Our target is a DUF2267 domain-containing protein from Streptomycetaceae.

Here is its sequence: MDYKTFLDTVTRRAPVPPEKAEPLTRATLETLAERLTRGEAEDLASELPKPLKEPLVSPTPEAEPFGLDEFVSRVSRRAGVSPDEAREGVRAELSTLRDAVSEGEFRHVLSQLPRDFEALVGAPG

And here is the nanobody we start from, numbered sequentially along its chain: QLQLVESGGGLVQAGGSMRLSCAASRNIENYGMGWHRQAPGKQRELVAKIYIYGTVYADSVKGRFTISRDNTKNTVYLQMNSLKVEDTAVYYCAAYDLETFEAYWGQGTQVTVSS

Predicted structure:
């Protein structure tokens, strides 16, 4: 999935203004890089286009063991959106990642996250 | 192998300005680039990062510091304005290879802000 298609898909799935799709995507991937092990963040990045690799790759972070509420809080601050918009944005971003990467890679990402992340992505509409 | 050399650090009065430079030994177009700092007794922290499509700043430096890059000179800059004593640290240039994910660090340059 290329960068434009990724952003267009997020725009359709997230209840935020279209101009927020890019900052929401960067914020989500930056926060994901903090929560995942370095190796998993790099594996995920290897399946994404270059503009989406940069927020996932960092020289310093070790995985931080925070949950969904803190994840959403960081995304909200970084993207400049409300916490409710950030929660729905994170759902849209993760569902778009599911479409963009291999099933095995997405399963590996979810395996490092608390179970409430899987519930968020799989929640009935 | 990518080598990074920082320069431009030194002593400056609070309220002053300083520009740091990071010279890379190779083309930096395929690298994520950033500045980090480490104050005495603190962990190394991100200061600024430059993406293909944007920049990110730590909250503590937002509005005061500006990261930029000149790919023709293989150089990344950090313009630091309105410096505070708490900005005193060793400043490190960092690069990531976006294909191999190898990380490279400079040796660091000391910035000391006196009141």
């Amino acid at each position: 999935m290329d960068y434009k298609t990724f952003l267009d898909t997020v725009t359709r799935r997230a209840p935020v203004p279209p101009e927020k799709a890019e900052p929401l995507t960067r914020a989500t991937l930056e926060t994901l890089a903090e929560r995942l092990t370095r190796g998993e963040a790099e594996d995920l990045a290897s399946e994404l286009p270059k503009p989406l690799k940069e927020p996932l790759v960092s020289p310093t972070p070790e995985a931080e063991p925070f949950g969904l509420d803190e994840f959403v809080s960081r995304v909200s601050r970084r993207a400049g959106v409300s916490p409710d918009e950030a929660r729905e944005g994170v759902r849209a971003e993760l569902s778009t990642l599911r479409d963009a990467v291999s099933e095995g890679e997405f399963r590996h990402v979810l395996s490092q996250l608390p179970r409430d992340f899987e519930a968020l992505v799989g929640a009935p509409g | 192998q990518l080598q990074l050399v920082e320069s431009g650090g030194g002593l400056v009065q609070a309220g002053g300005s300083m520009r740091l430079s990071c010279a890379a030994s190779r083309n930096i177009e395929n690298y994520g680039m950033g500045w980090h700092r480490q104050a005495p007794g603190k962990q190394r922290e991100l200061v600024a990062k430059i993406y293909i499509y944007g920049t990110v700043y730590a909250d503590s430096v937002k509005g005061r510091f500006t990261i930029s890059r000149d790919n023709t000179k293989n150089t990344v800059y950090l313009q630091m304005n309105s410096l505070k004593v708490e900005d005193t640290a060793v400043y490190y240039c960092a690069a990531y290879d976006l294909e191999t994910f190898e990380a490279y660090w400079g040796q660091g340059t000391q910035v000391t802000v006196s009141s």

Every structure and binding outcome that follows is a computational estimate, and none has been measured.

We begin with Y53V/F101L, and predicted binding worsens. In the starting design, the binder's Y53, in CDR2, rests on target P51, while F101, in CDR3, lies against target E42, A45, S46 and V57. Both rings give way to smaller aliphatic side chains, which may cover less surface. But the variant has no reliable modelled placement, and we cannot divide the blame. We stay with the starting design.

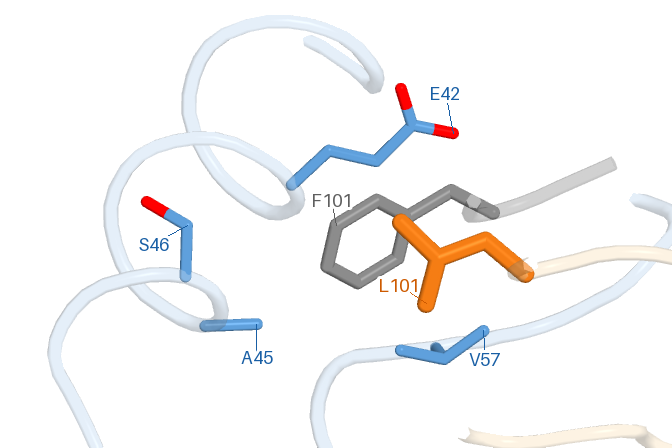
F101L beside target E42, A45, S46 and V57, with the old side chain in gray, the new one in orange and the target's residues in blue. Dashes in these pictures mark polar contacts in a single prediction; the text follows the consensus of the predictions, so the two can differ.

G32T, when placed in the starting design, shifts predicted binding favorably. This CDR1 glycine only grazes target E54, whereas threonine makes a hydrogen bond to it. A small hydroxyl-bearing side chain is a natural partner for a carboxylate, which plausibly explains the gain. The binder's Y53 also picks up a contact with target Y3. We carry G32T forward.

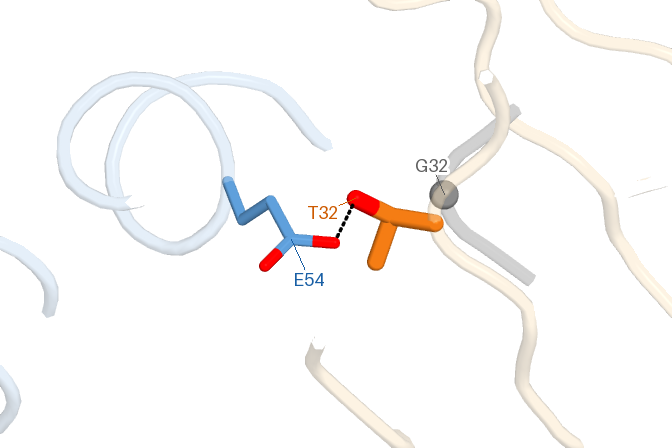
G32T beside target E54.

The K49Q/Y96Q variant is one to drop, as it is predicted to bind worse. In CDR2, position 49 has only glancing contact before and after. The clearer change is in CDR3, where Y96 hydrogen-bonds to target E42 and lies along the target loop at V57, S58 and P59. Glutamine keeps only V57. Losing the ring is the likelier cause, though the two substitutions come together.

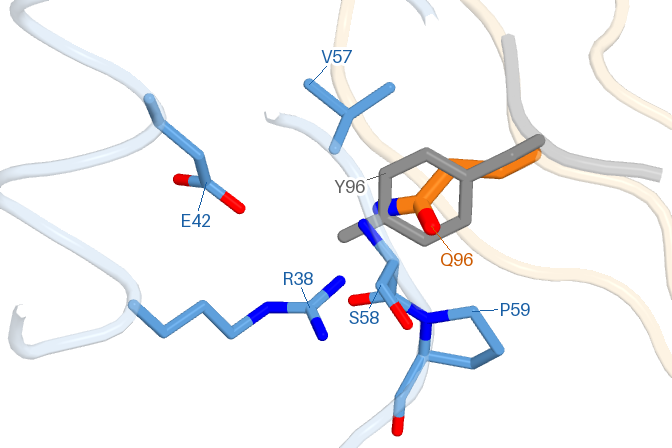
Y96Q among target R38, E42, V57, S58 and P59.

The V56Y/F101R variant shows essentially unchanged binding in the prediction. In CDR2, the new tyrosine keeps valine's contact with target E30 and adds a hydrogen bond to target E34. The arginine stays against target E42, gives up A45, S46 and V57, and forms a salt bridge with D43. Elsewhere, hydrogen bonds appear and some packing disappears. Gains and losses may cancel, and neither substitution is carried forward.

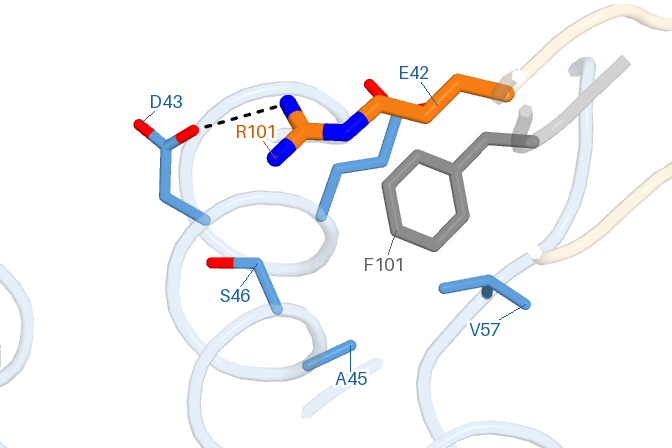
F101R among target E42, D43, A45, S46 and V57.

Our model suggests that Y51R/I52L severely hinders recognition of the target. In CDR2, Y51 touches target R26, E54 and P55 and hydrogen-bonds to E30. Its neighbor I52 sits against target K50 and E54, with a backbone hydrogen bond to the latter. Arginine could bring a positive charge too near target R26, and leucine branches differently from isoleucine, but without a dependable structure these remain guesses. We keep neither.

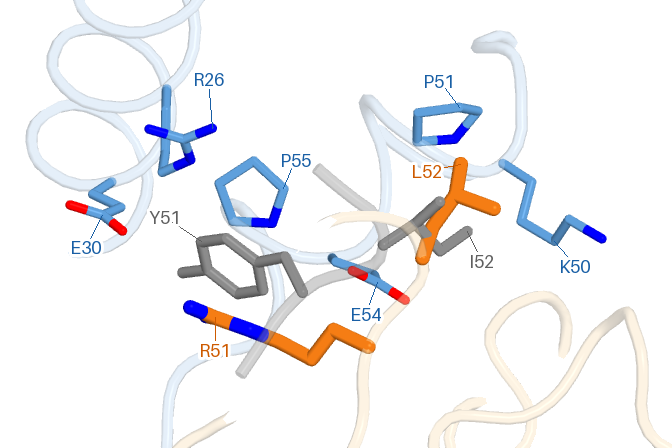
Y51R/I52L with target R26, E30, K50, P51, E54 and P55.

Next comes Y51N/T55Q, and predicted binding improves. The smaller asparagine trades tyrosine's spread of contacts for packing and a hydrogen bond at target E54, while position 55, also in CDR2, has no consistent contact either way. The nanobody shifts on the target. Its K49 gains a salt bridge to target E54 and a hydrogen bond to that residue's backbone, and its framework Q43 bonds to target E62. That apparently outweighs the binder's N30 and I52 letting go of target K50, and I52 losing its bond to target E54. Both substitutions go forward.

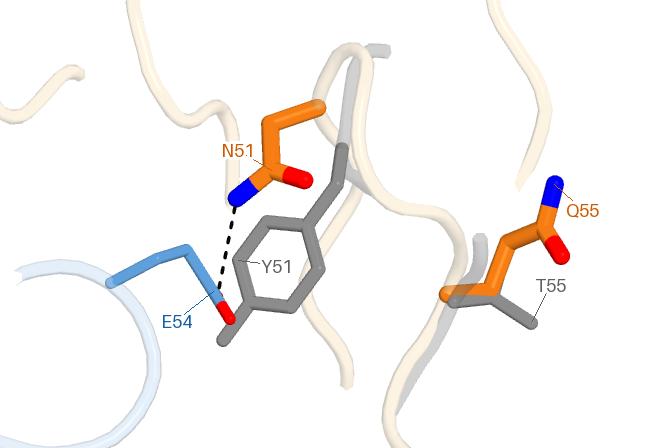
Y51N/T55Q with target E54, the old binder laid onto the new pose.

Y96V/L98I, placed in the best design so far, shifts predicted binding sharply for the worse. The binder's Y96 links target E42 with the V57 to P59 loop, and L98, also in CDR3, leans on target K50 and E54. Valine has neither tyrosine's reach nor its hydroxyl, and isoleucine changes the shape at 98. Either could matter, and the model finds no convincing arrangement for the complex.

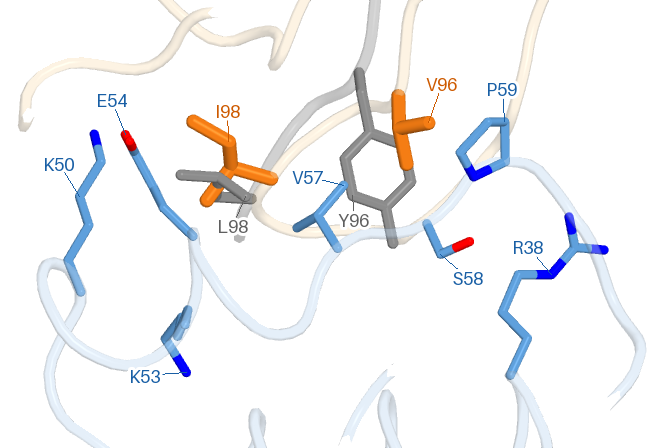
Y96V/L98I with target residues including K50, E54, V57, S58 and P59.

The Q55T variant brings no real gain or loss in predicted binding. It restores the original threonine, and neither side chain holds a lasting contact with the target, although the binder's Y53 now touches target K50. This tells us that the benefit of Y51N/T55Q most likely comes from Y51N. The best design so far retains Q55.

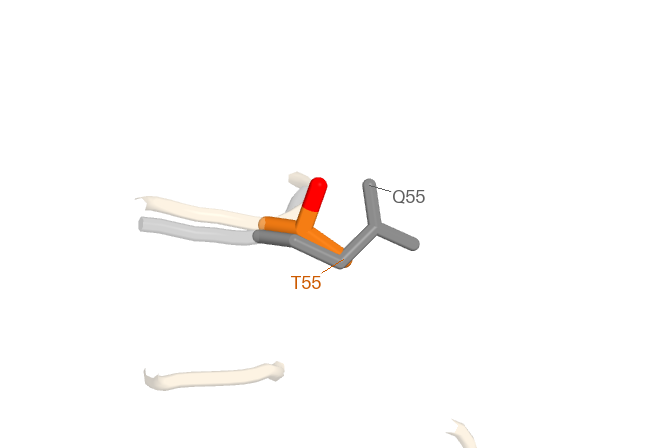
Q55T, with no target residue near enough to be drawn.

The F101Q/A103G variant shows far poorer predicted binding, with no trustworthy pose to inspect. Beforehand, the binder's F101 covers E42, A45 and S46 on a target helix, and its CDR3 neighbor A103 just brushes target P59. Glutamine removes the flat aromatic face, and glycine may loosen the loop. We cannot separate those effects here.

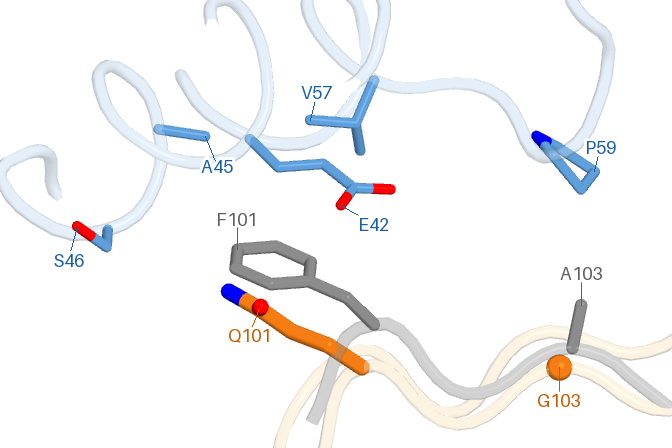
F101Q/A103G laid onto the earlier design's pose, with target E42, A45, S46, V57 and P59.

Our model suggests that Y53W/E99Q greatly impairs recognition of the target. The binder's Y53 fits against target P51 and E54, and E99, in CDR3, forms a salt bridge with target K50. Tryptophan may be too bulky for that spot, and glutamine removes the charge that the bridge needs. The variant cannot be placed with confidence, so both explanations are inferences.

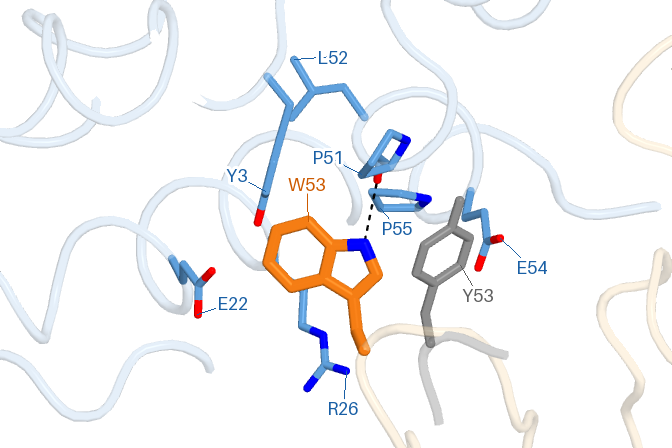
Y53W among target residues including Y3, R26, P51, E54 and P55.

We turn to F101R/A103L, and predicted binding worsens greatly, leaving no clear pose. The ring against target E42, A45 and S46 is gone, and a larger side chain must fit beside target P59. Recall that F101R is tolerated alongside V56Y in an earlier design. The difference could lie in the leucine, the absence of that tyrosine, or the nanobody's shifted position.

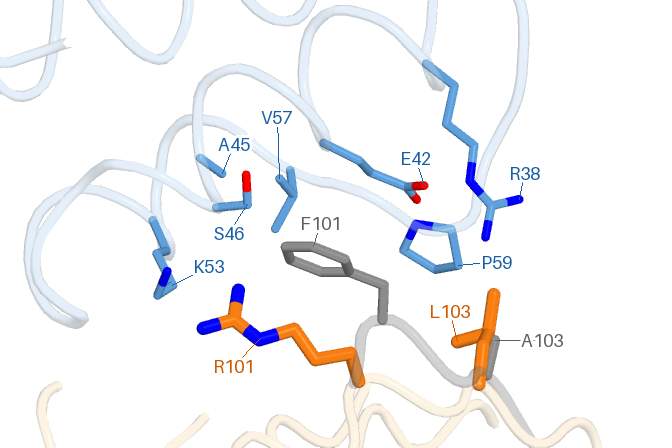
F101R/A103L laid onto the earlier design's pose, with target residues including E42, A45, S46 and P59.

F101L, placed alone in the best design so far, moves predicted binding in a strongly unfavorable direction. Now we have position 101 in isolation, and this substitution is enough to leave the modelled complex unsettled. Leucine is still hydrophobic, so greasiness alone seems insufficient. The patch at target E42, A45 and S46 probably suits the reach and flat shape of a ring.

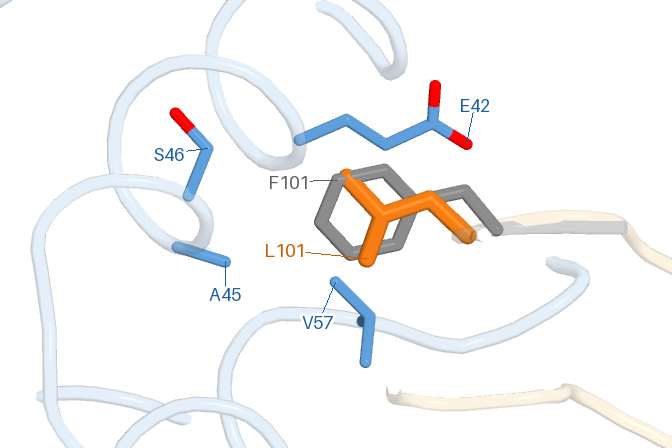
F101L beside target E42, A45, S46 and V57.

The K49S variant is another to discard, with far weaker binding expected. By now the binder's K49 holds target E54 through both a salt bridge and a hydrogen bond to its backbone. Serine is uncharged and much shorter, so it presumably cannot replace either, though we have no reliable structure to check. Notice that a residue with little contact earlier matters a great deal in this design.

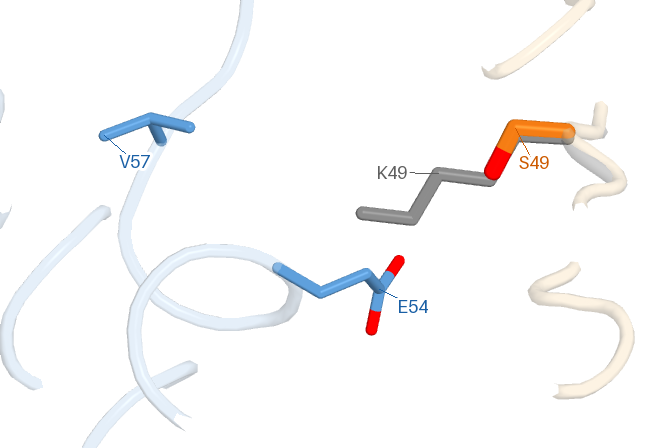
K49S laid onto the earlier design's pose, with target E54 and V57.

The Y96W/F101I variant shows much poorer computed binding and no well-defined placement. Tryptophan keeps an aromatic face for the target loop around P59, but lacks the hydroxyl that suits target E42. Isoleucine removes the ring at binder position 101. Given the result with leucine there, that could be enough, so we learn little about tryptophan itself.

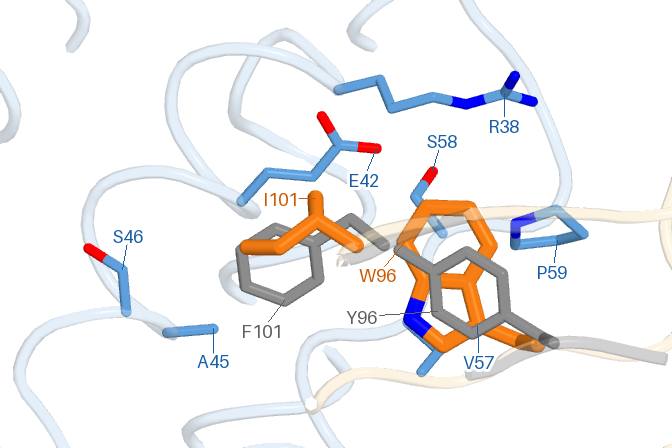
Y96W/F101I with target R38, E42, A45, S46, V57, S58 and P59.

Our model suggests that Y96I/E99M badly hinders recognition of the target. Isoleucine cannot reproduce tyrosine's hydrogen bond to target E42, and methionine cannot form a salt bridge with target K50. Hydrophobic replacements seem a poor exchange for these polar CDR3 contacts, although with no credible pose we cannot say which loss costs more.

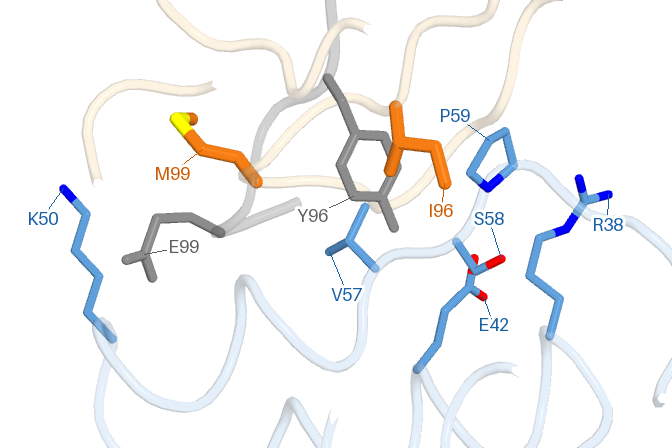
Y96I/E99M with target R38, E42, K50, V57, S58 and P59.

Now consider N51G/V56Y, for which predicted binding improves greatly. Glycine gives up asparagine's hydrogen bond to target E54. Meanwhile, where valine only skims target R26 and E30, tyrosine settles against R26, E30, E54 and P55 and hydrogen-bonds to R26 and E54. The binder's K49 loses its salt bridge but bonds to the backbone of target V57, and the binder's I52 regains its backbone bond to target E54.

This is the very patch that the binder's Y51 covers in the starting design. Glycine may make room for a ring arriving from position 56, which would fit V56Y/F101R bringing no gain while Y51 is present. The credit belongs to the pair, and we carry both forward.

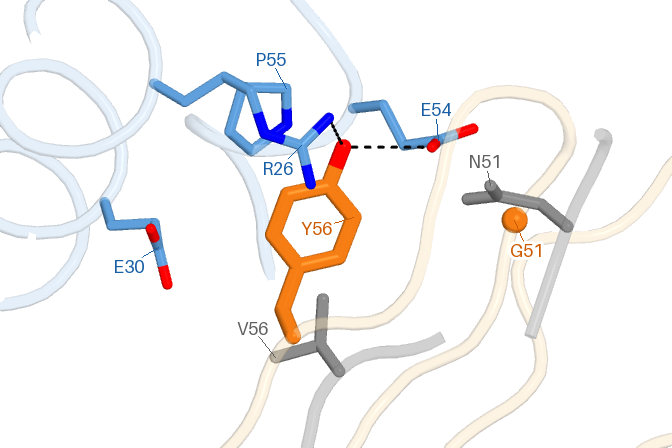
N51G/V56Y with target R26, E30, E54 and P55.

Y56N, introduced into the best design so far, shifts predicted binding unfavorably. Asparagine hydrogen-bonds to target R26 and E30 and still touches E30, but no longer reaches E54 or P55. The binder's K62 also comes close to target R78, a like charge. Hydrogen bonding alone apparently cannot replace the ring's broad coverage, so Y56 stays.

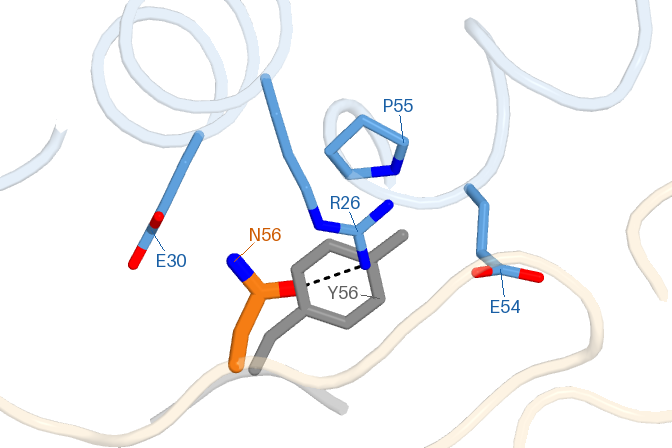
Y56N with target R26, E30, E54 and P55.

The F101Y variant comes out about even in predicted binding. Tyrosine keeps the backbone hydrogen bond to target R38 and the contact with E42, and exchanges packing against A45 and S46 for a hydrogen bond to the S46 backbone. The site seems to accept a hydroxyl when the ring is preserved. We stay with F101.

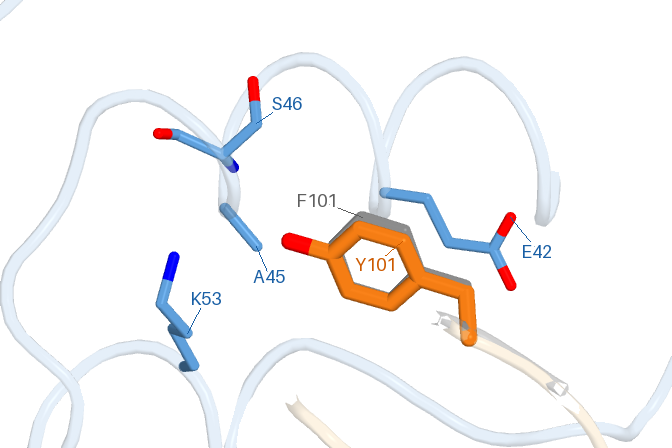
F101Y with target E42, A45, S46 and K53.

The T32N/G54D variant shows poorer predicted binding. The binder's T32, by now only lightly touching target E54, becomes an asparagine that bonds to that residue's backbone. In CDR2, the new aspartate keeps glycine's backbone bond to target E54 and adds a salt bridge with target R26. These look like gains, so the contacts do not explain the result. Neither substitution is kept.

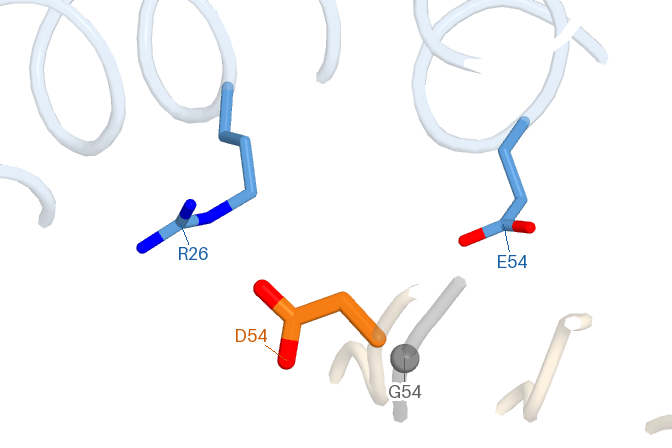
G54D with target R26 and E54.

The best design overall, then, carries G32T/Y51G/T55Q/V56Y, and it is predicted to bind far better than the start, with a confidently modelled interface.

Here is its sequence: QLQLVESGGGLVQAGGSMRLSCAASRNIENYTMGWHRQAPGKQRELVAKIGIYGQYYADSVKGRFTISRDNTKNTVYLQMNSLKVEDTAVYYCAAYDLETFEAYWGQGTQVTVSS

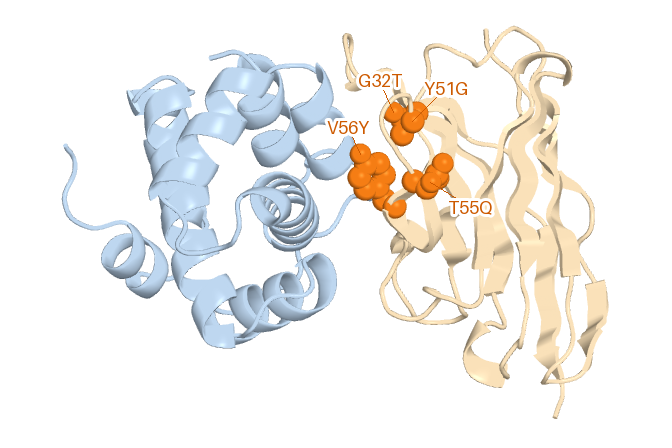
The whole final complex, with the target in pale blue, the binder in pale orange and the side chains that differ from the start as orange spheres.

So what does this target want from a binder? The predictions favor a CDR2 that surrounds target E54 with hydrogen bonds, from a lysine at 49, the backbone of residues 52 to 54, and a tyrosine at 56. Paired with glycine at 51, that tyrosine also covers target R26, E30 and P55. Threonine at binder position 32 helps when introduced, while 55 accepts either threonine or glutamine.

In CDR3, they favor tyrosine at 96, spanning target E42 and the V57 to P59 loop, and phenylalanine or tyrosine at 101, against the helix carrying target E42. The binder's Y53, L98 and E99 gather around target K50, though none is tested alone. The framework adds modelled support, with H36 and W105 on target P59 and D59 paired with target R77 and R78.

The predictions argue against shortening the binder's K49 or Y56, or trading its rings at 96 and 101 for smaller side chains. They also caution against trusting a new salt bridge on sight, since a variant can gain one and still be predicted to bind worse.